A phenylalanine stands out on a helix of the target, a YgjP-like metallopeptidase domain-containing protein. Around it lie a patch of nonpolar side chains, an exposed strand edge and a rim of charged residues. Our binder for this site is a 68-residue minibinder.

Target sequence: MISKWGSLSSKGNISINSYVRFLPEYLIEYIIYHEMIHFLERKHNAIFWKLIKNKYKNYKEYEKELYSYWFLIQCEIKK

Starting binder sequence: MSRLEFTFEMSDGRSKVPVRLVIVRDESGDVVDFEATVGGRTYRDIEEAVEEIARALQEQAERLAAEQ

Structure prediction before any mutation:
């Protein structure tokens, strides 16, 4: 699900979904941190999640909130 | 030691924030130095850099929206 919110291109630029404007700032910060870690670890392997947990011990809760916001936003747009 | 330097744009489709990122890793792979330049300011703490990037994206998006 995080791939809906952001990605790192082969050129090295980070693209963030414009829908982040509907998120609380701490979730925007999480997305940015997640994408910046991809400069160190491209795959979502154990090392990647270890680096994420350095700041976000409860990262699974942030992932769940992102899924919830994505779903709600998609429902609102499709009305 | 290895010094990794990245120059890139953080974009949300409308706003663009240029970032310069320097990471220094020792031979064990541990990060021993971090530096990010955002908005002309240098941050040595990744958390502070992330907060500024988020703030800059939101500020620029608000400015662009107001111009329409």
């Amino acid at each position: 699900m995080i791939s809906k919110w952001g990605s790192l291109s082969s050129k090295g630029n980070i693209s963030i979904n414009s829908y982040v404007r509907f998120l609380p700032e701490y979730l925007i910060e999480y997305i940015i941190y997640h994408e910046m870690i991809h400069f160190l670890e491209r795959k979502h392997n154990a090392i990647f999640w270890k680096l994420i947990k350095n700041k976000y011990k409860n990262y699974k809760e942030y992932e769940k909130e992102l899924y919830s916001y994505w779903f709600l936003i998609q429902c609102e747009i499709k009305k | 030691m290895s010094r990794l330097e990245f120059t890139f744009e953080m974009s949300d489709g409308r706003s663009k924030v240029p970032v310069r990122l320097v990471i220094v890793r020792d031979e064990s792979g541990d990060v021993v130095d971090f530096e990010a330049t955002v908005g002309g300011r240098t941050y040595r703490d990744i958390e502070e850099a992330v907060e500024e990037i988020a703030r800059a994206l939101q500020e620029q998006a608000e400015r662009l929206a107001a111009e329409q």

All structures and binding outcomes here are computational estimates, and none has been measured. Every swap is in the binder, and each variant is compared with the parent sequence, the best design up to that point.

## Positions 6 and 9

How would you label F to W at position 6 with E to D at position 9: gain, loss or neutral for binding?

Prediction: Neutral, so the parent sequence stays. Either aromatic ring rests against target F39. Position 9 hydrogen-bonds to target N13 and I14 through its backbone, which the shorter aspartate does too.

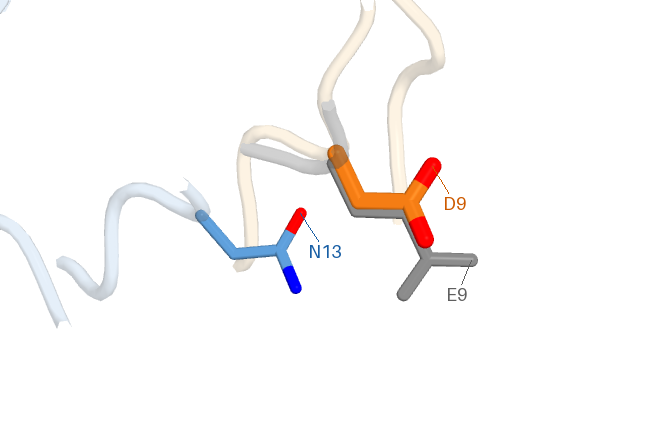
E to D at position 9 beside target N13, with the old side chain gray, the new one orange and the target blue. In every panel, a dashed line is a polar contact in that particular model; some don't hold up in repeat predictions, and the text doesn't count them.

## Positions 11 and 25

How does a variant with S to F at position 11 and R to F at position 25 bind?

Prediction: More weakly than the parent sequence. Binder S11 pairs its backbone with target I14 and I16, while binder R25 lies against target L40. The variant cannot be placed reliably, and either ring could be responsible.

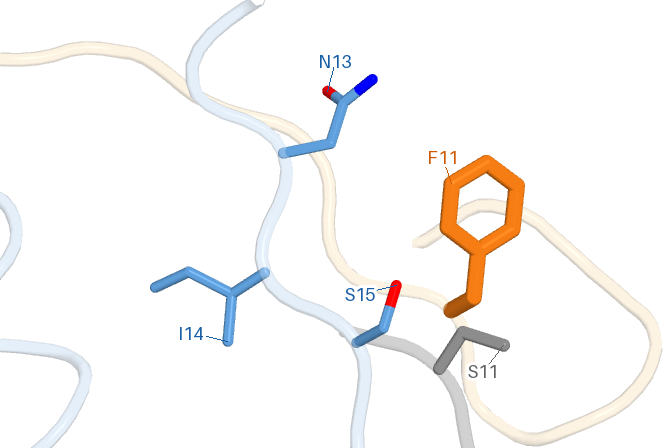
S to F at position 11, with target N13, I14 and S15.

## Positions 34 and 53

In your opinion, do F to M at position 34 and I to W at position 53 push affinity up or down?

Prediction: Down. In the parent sequence, F34 only grazes target M36, and I53 sits against target I32. Tryptophan may crowd that contact, but no dependable structure emerges to check this.

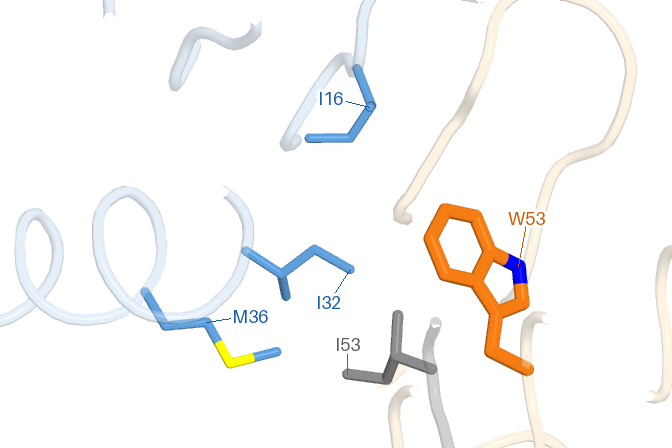
I to W at position 53, with target I16, I32 and M36.

## Positions 25 and 55

True or false: R to M at position 25 with R to V at position 55 boosts affinity?

Prediction: False; affinity goes down. Binder R25 leans on target L40, and binder R55 brushes target E25. Losing two positive charges near an acidic rim might hurt, though the variant's position on the target is uncertain.

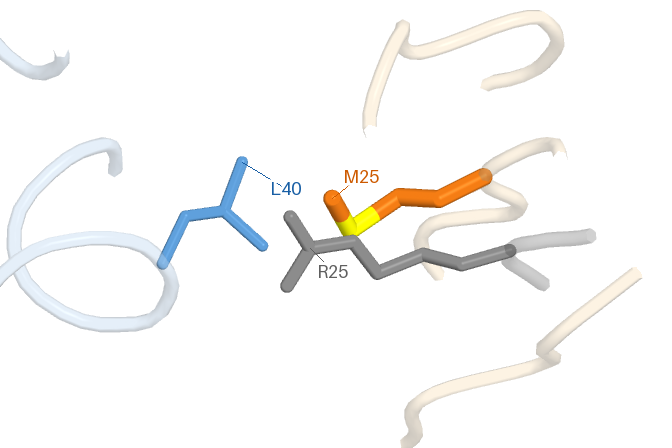
R to M at position 25, with target L40.

## Positions 9 and 10

After E to Y at position 9 and M to W at position 10, does binding go down?

Prediction: Yes, it goes down. Binder E9 pairs with the target strand, and binder M10 nestles among target I14, I16, I32 and M36. A rigid tryptophan may not fit where flexible methionine does, but the swaps come together and yield no trustworthy arrangement.

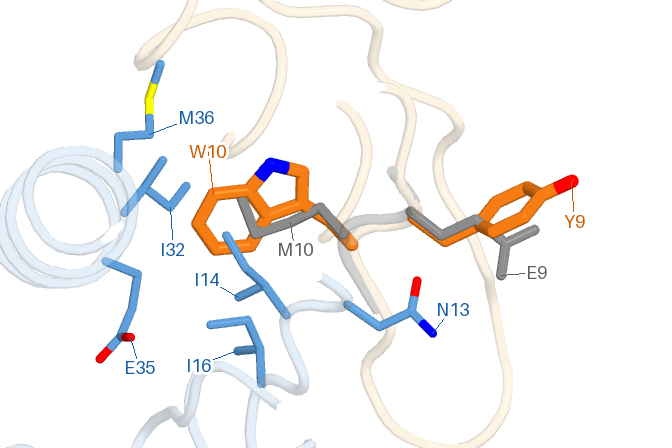
M to W at position 10 and E to Y at position 9, with target N13, I14, I16, I32, E35 and M36.

## Positions 12 and 50

Is binding gained or reduced with D to Y at position 12 and V to F at position 50?

Prediction: Greatly reduced. Binder D12 touches target I16 from a loop, while V50, on the binder helix, fits against target E29, I32 and Y33. Both swaps add bulk, which may explain why the model finds no convincing fit.

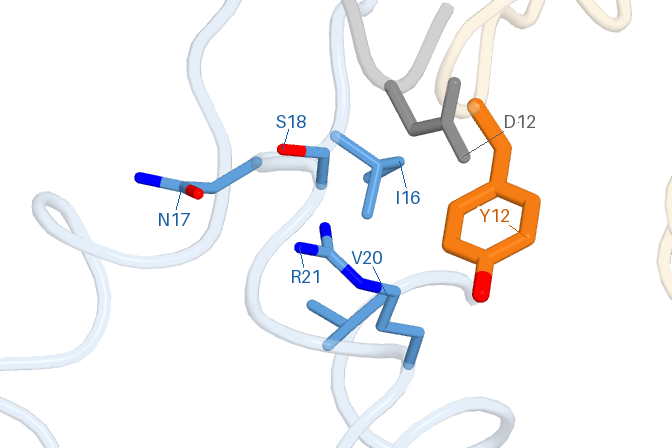
D to Y at position 12, with target I16, N17, S18, V20 and R21.

## Positions 12 and 21

Gain, loss or neutral: which describes D to F at position 12 with L to V at position 21?

Prediction: Loss. Binder D12 meets target I16, and binder L21 covers target M36 and F39. Valine may fall short of that pair, or the new ring may disturb the loop; the variant's structure is too uncertain to say.

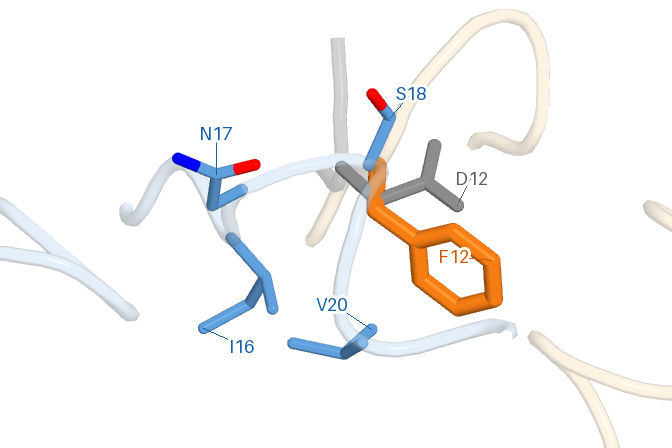
D to F at position 12, with target I16, N17, S18 and V20.

## Position 6

How does F to L at position 6 compare with the parent sequence in binding?

Prediction: It binds about as well, and is not kept. Leucine takes over the contact with target F39, so a nonpolar side chain seems sufficient here. Binder R14 also moves away from the like charge of target R21, without evident benefit.

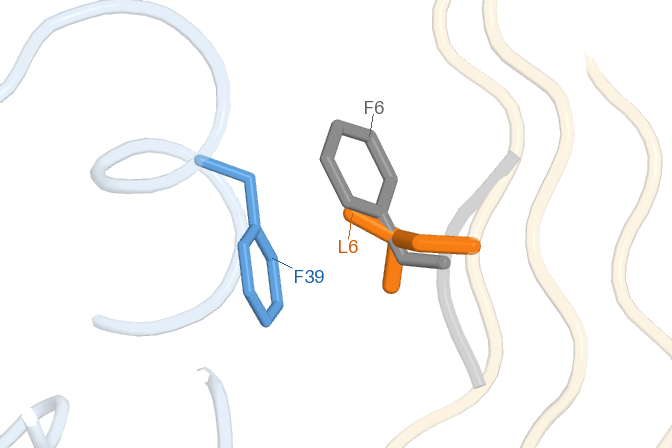
F to L at position 6, with target F39.

## Position 8

Which way would you say F to N at position 8 moves affinity?

Prediction: Neither direction, it seems, and F8 stays. The ring's contacts with target I14 and F39 give way to asparagine lying against target G12 and N13 and hydrogen-bonding to the G12 backbone. This bond, with small packing shifts elsewhere, may offset the loss.

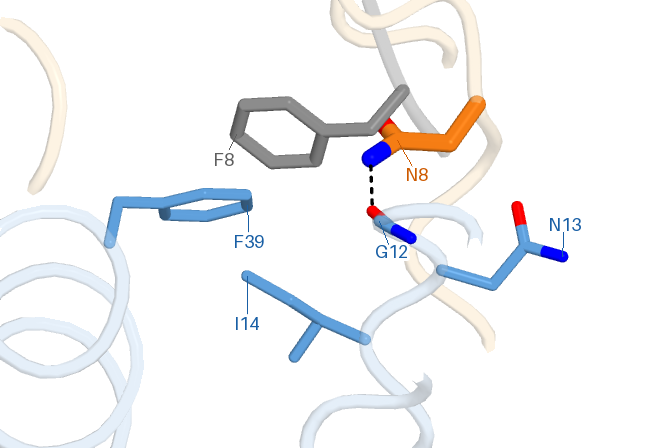
F to N at position 8, with target G12, N13, I14 and F39.

## Position 50

True or false: V to M at position 50 raises affinity?

Prediction: False; affinity falls sharply. Valine tucks against target E29, I32 and Y33, whereas methionine leaves no credible bound arrangement. Both are nonpolar, so this lone swap suggests a space too shallow for a longer side chain.

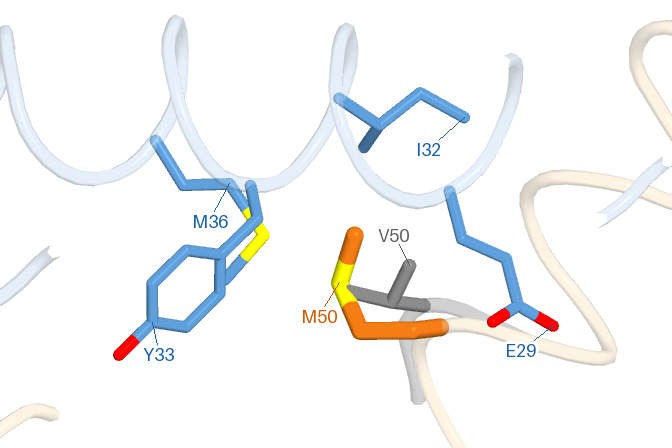
V to M at position 50, with target E29, I32, Y33 and M36.

## Positions 47 and 50

Does binding drop after E to A at position 47 and V to F at position 50?

Prediction: Yes, steeply. Alanine shortens the side chain that meets target K55, and phenylalanine enlarges the one facing target E29, I32 and Y33. The new contacts are uncertain, but all three variants enlarging position 50 fare far worse, which points to crowding.

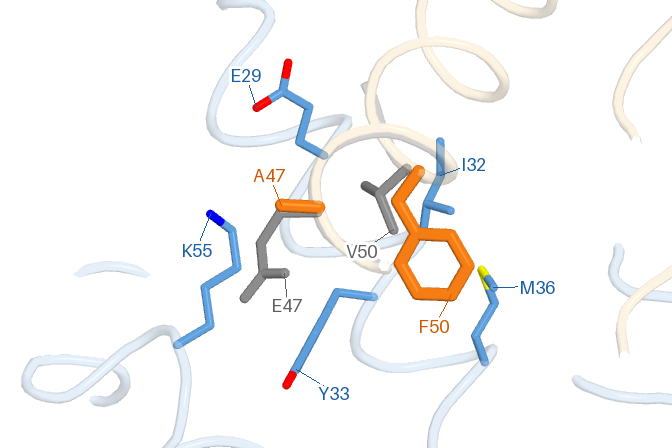
V to F at position 50 and E to A at position 47, laid onto the parent sequence's pose, with target E29, I32, Y33, M36 and K55.

## Position 58

Is binding gained or reduced with Q to L at position 58?

Prediction: Gained, by a large margin, and this variant becomes the parent sequence. Glutamine contacts target I28; leucine reaches target R21 and E25 as well. It probably suits the nonpolar surface formed by I28 and the carbon stems of those charged residues. Elsewhere, binder D12 leaves target I16, and binder R14 moves away from target R21.

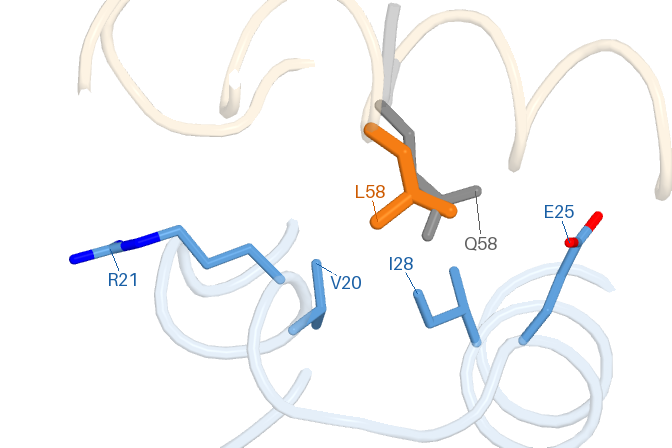
Q to L at position 58, with target V20, R21, E25 and I28.

## Positions 62 and 65

Would you call E to A at position 62 with A to E at position 65 a gain, a loss or neutral?

Prediction: Gain, and both swaps carry forward. Neither position touches the target consistently before or after, so the contacts here do not explain the result.

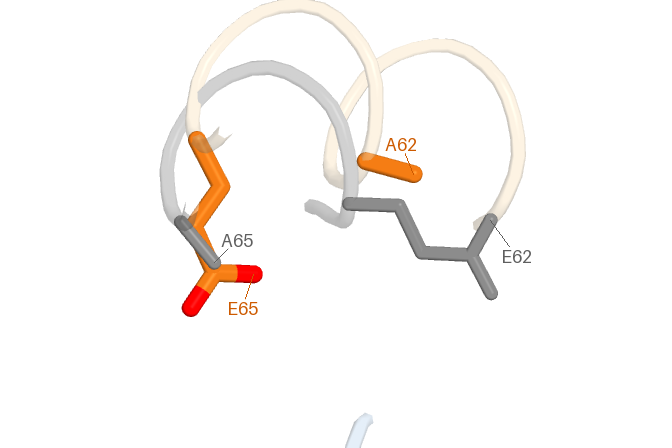
E to A at position 62 and A to E at position 65, with no target residue near enough to draw.

## Positions 6 and 30

How does a variant with F to L at position 6 and D to S at position 30 bind?

Prediction: More weakly than the parent sequence. Leucine still meets target F39, but serine gives up aspartate's salt bridge to target K50. Since the leucine swap alone is neutral in the starting binder, the lost bridge is the likelier cause, although binder V50 also loses touch with target M36.

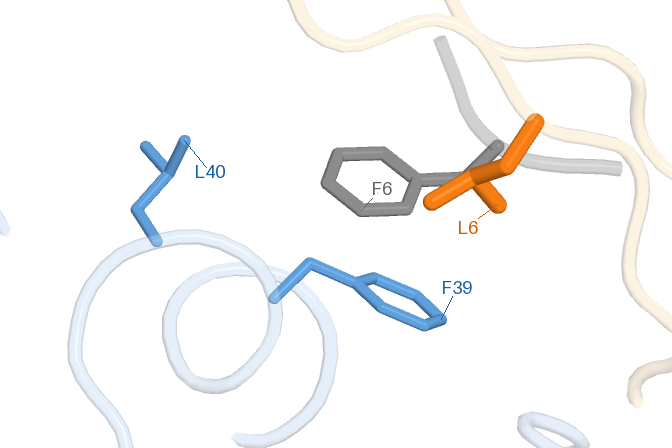
F to L at position 6, with target F39 and L40.

## Positions 54 and 55

Do you expect A to F at position 54 and R to V at position 55 to push affinity up or down?

Prediction: Far down. Alanine skims target E25, I28, E29 and I32, and phenylalanine presses against them; position 55 has no lasting contact either way. Meanwhile, binder R25 and D30 lose salt bridges to target E41 and K50. The ring may lever the binder out of place, though both variants with valine at position 55 do poorly.

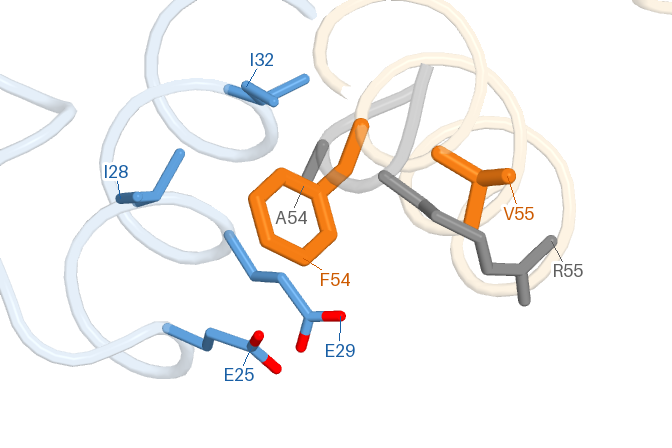
A to F at position 54 and R to V at position 55, with target E25, I28, E29 and I32.

## Positions 51 and 57

True or false: E to H at position 51 with L to I at position 57 boosts affinity?

Prediction: True, affinity goes up, and both swaps join the parent sequence. Binder E51 puts a negative charge near target E29, whereas histidine hydrogen-bonds to target E25 and E29. Position 57 rests on target I16 with either side chain.

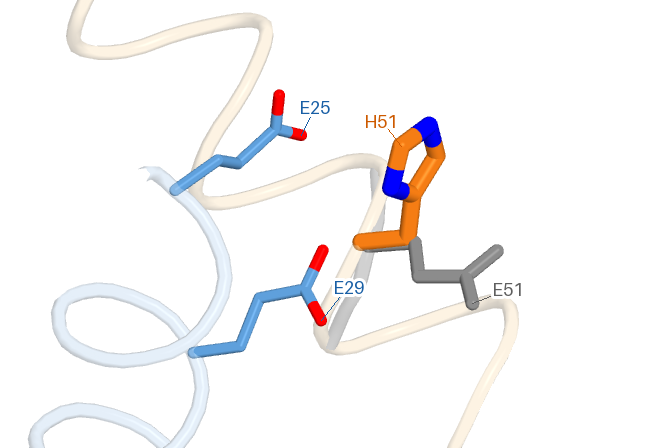
E to H at position 51, with target E25 and E29.

## Position 51

After H to E at position 51, does binding go down?

Prediction: Yes, it goes down, so H51 stays. The hydrogen bonds to target E25 and E29 vanish, and the like-charge pairing with E29 returns. This reversal isolates position 51 and supports crediting histidine with the preceding gain.

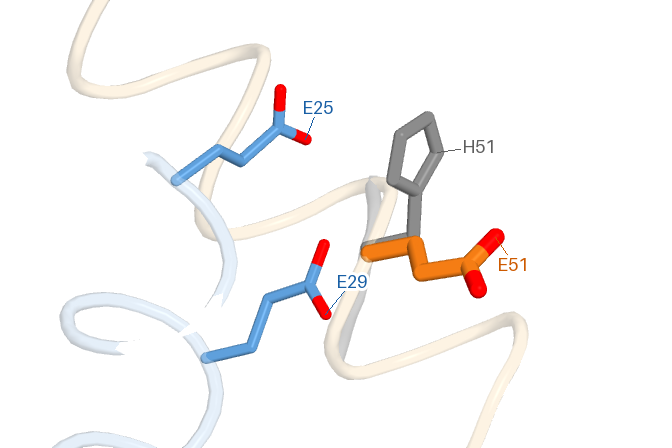
H to E at position 51, with target E25 and E29.

## Position 57

Is binding gained or reduced with I to L at position 57?

Prediction: Neither; it is about unchanged, and I57 stays. Both isomers contact target I16, so branching seems to matter little. A salt bridge from binder E65 to target R21, present in the current parent sequence, disappears without apparent cost.

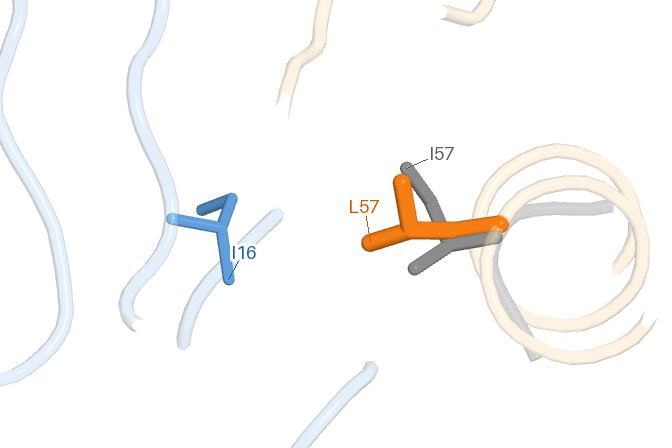
I to L at position 57, with target I16.

## What does this target want?

The best design combines Q to L at position 58, E to A at position 62, A to E at position 65, E to H at position 51 and L to I at position 57. It is predicted to bind far better than the start, with a confidently modelled interface.

Final binder sequence: MSRLEFTFEMSDGRSKVPVRLVIVRDESGDVVDFEATVGGRTYRDIEEAVHEIARAILEQAARLEAEQ

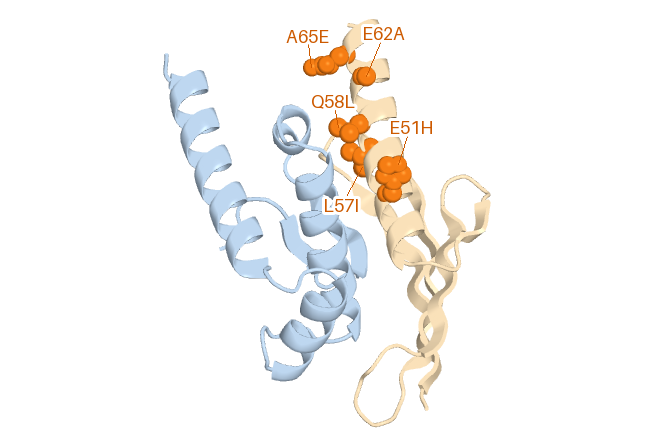
The final complex, with the target pale blue, the binder pale orange and side chains that differ from the start as orange spheres.

The predictions favor a binder strand whose backbone, at positions 9 and 11, pairs with target I14 and I16. Beside it, binder M10, L21, I23, I46, V50 and I53 cover the nonpolar patch around target I32, Y33, M36, F39 and L40. Position 6 accepts F, W or L, position 8 accepts F or N, and position 57 accepts I or L.

At the rim, they favor leucine at position 58 against target I28 and a hydrogen-bonding histidine at position 51 facing target E25 and E29. The salt bridges from binder R25 and D30 appear worth keeping, as does the pair A62 and E65, whose benefit remains unexplained.

Above all, they favor a compact valine at position 50. They argue against enlarging it, against glutamate at position 51 and, on the weaker evidence of paired swaps, against bulky rings at positions 10, 11, 12, 53 and 54.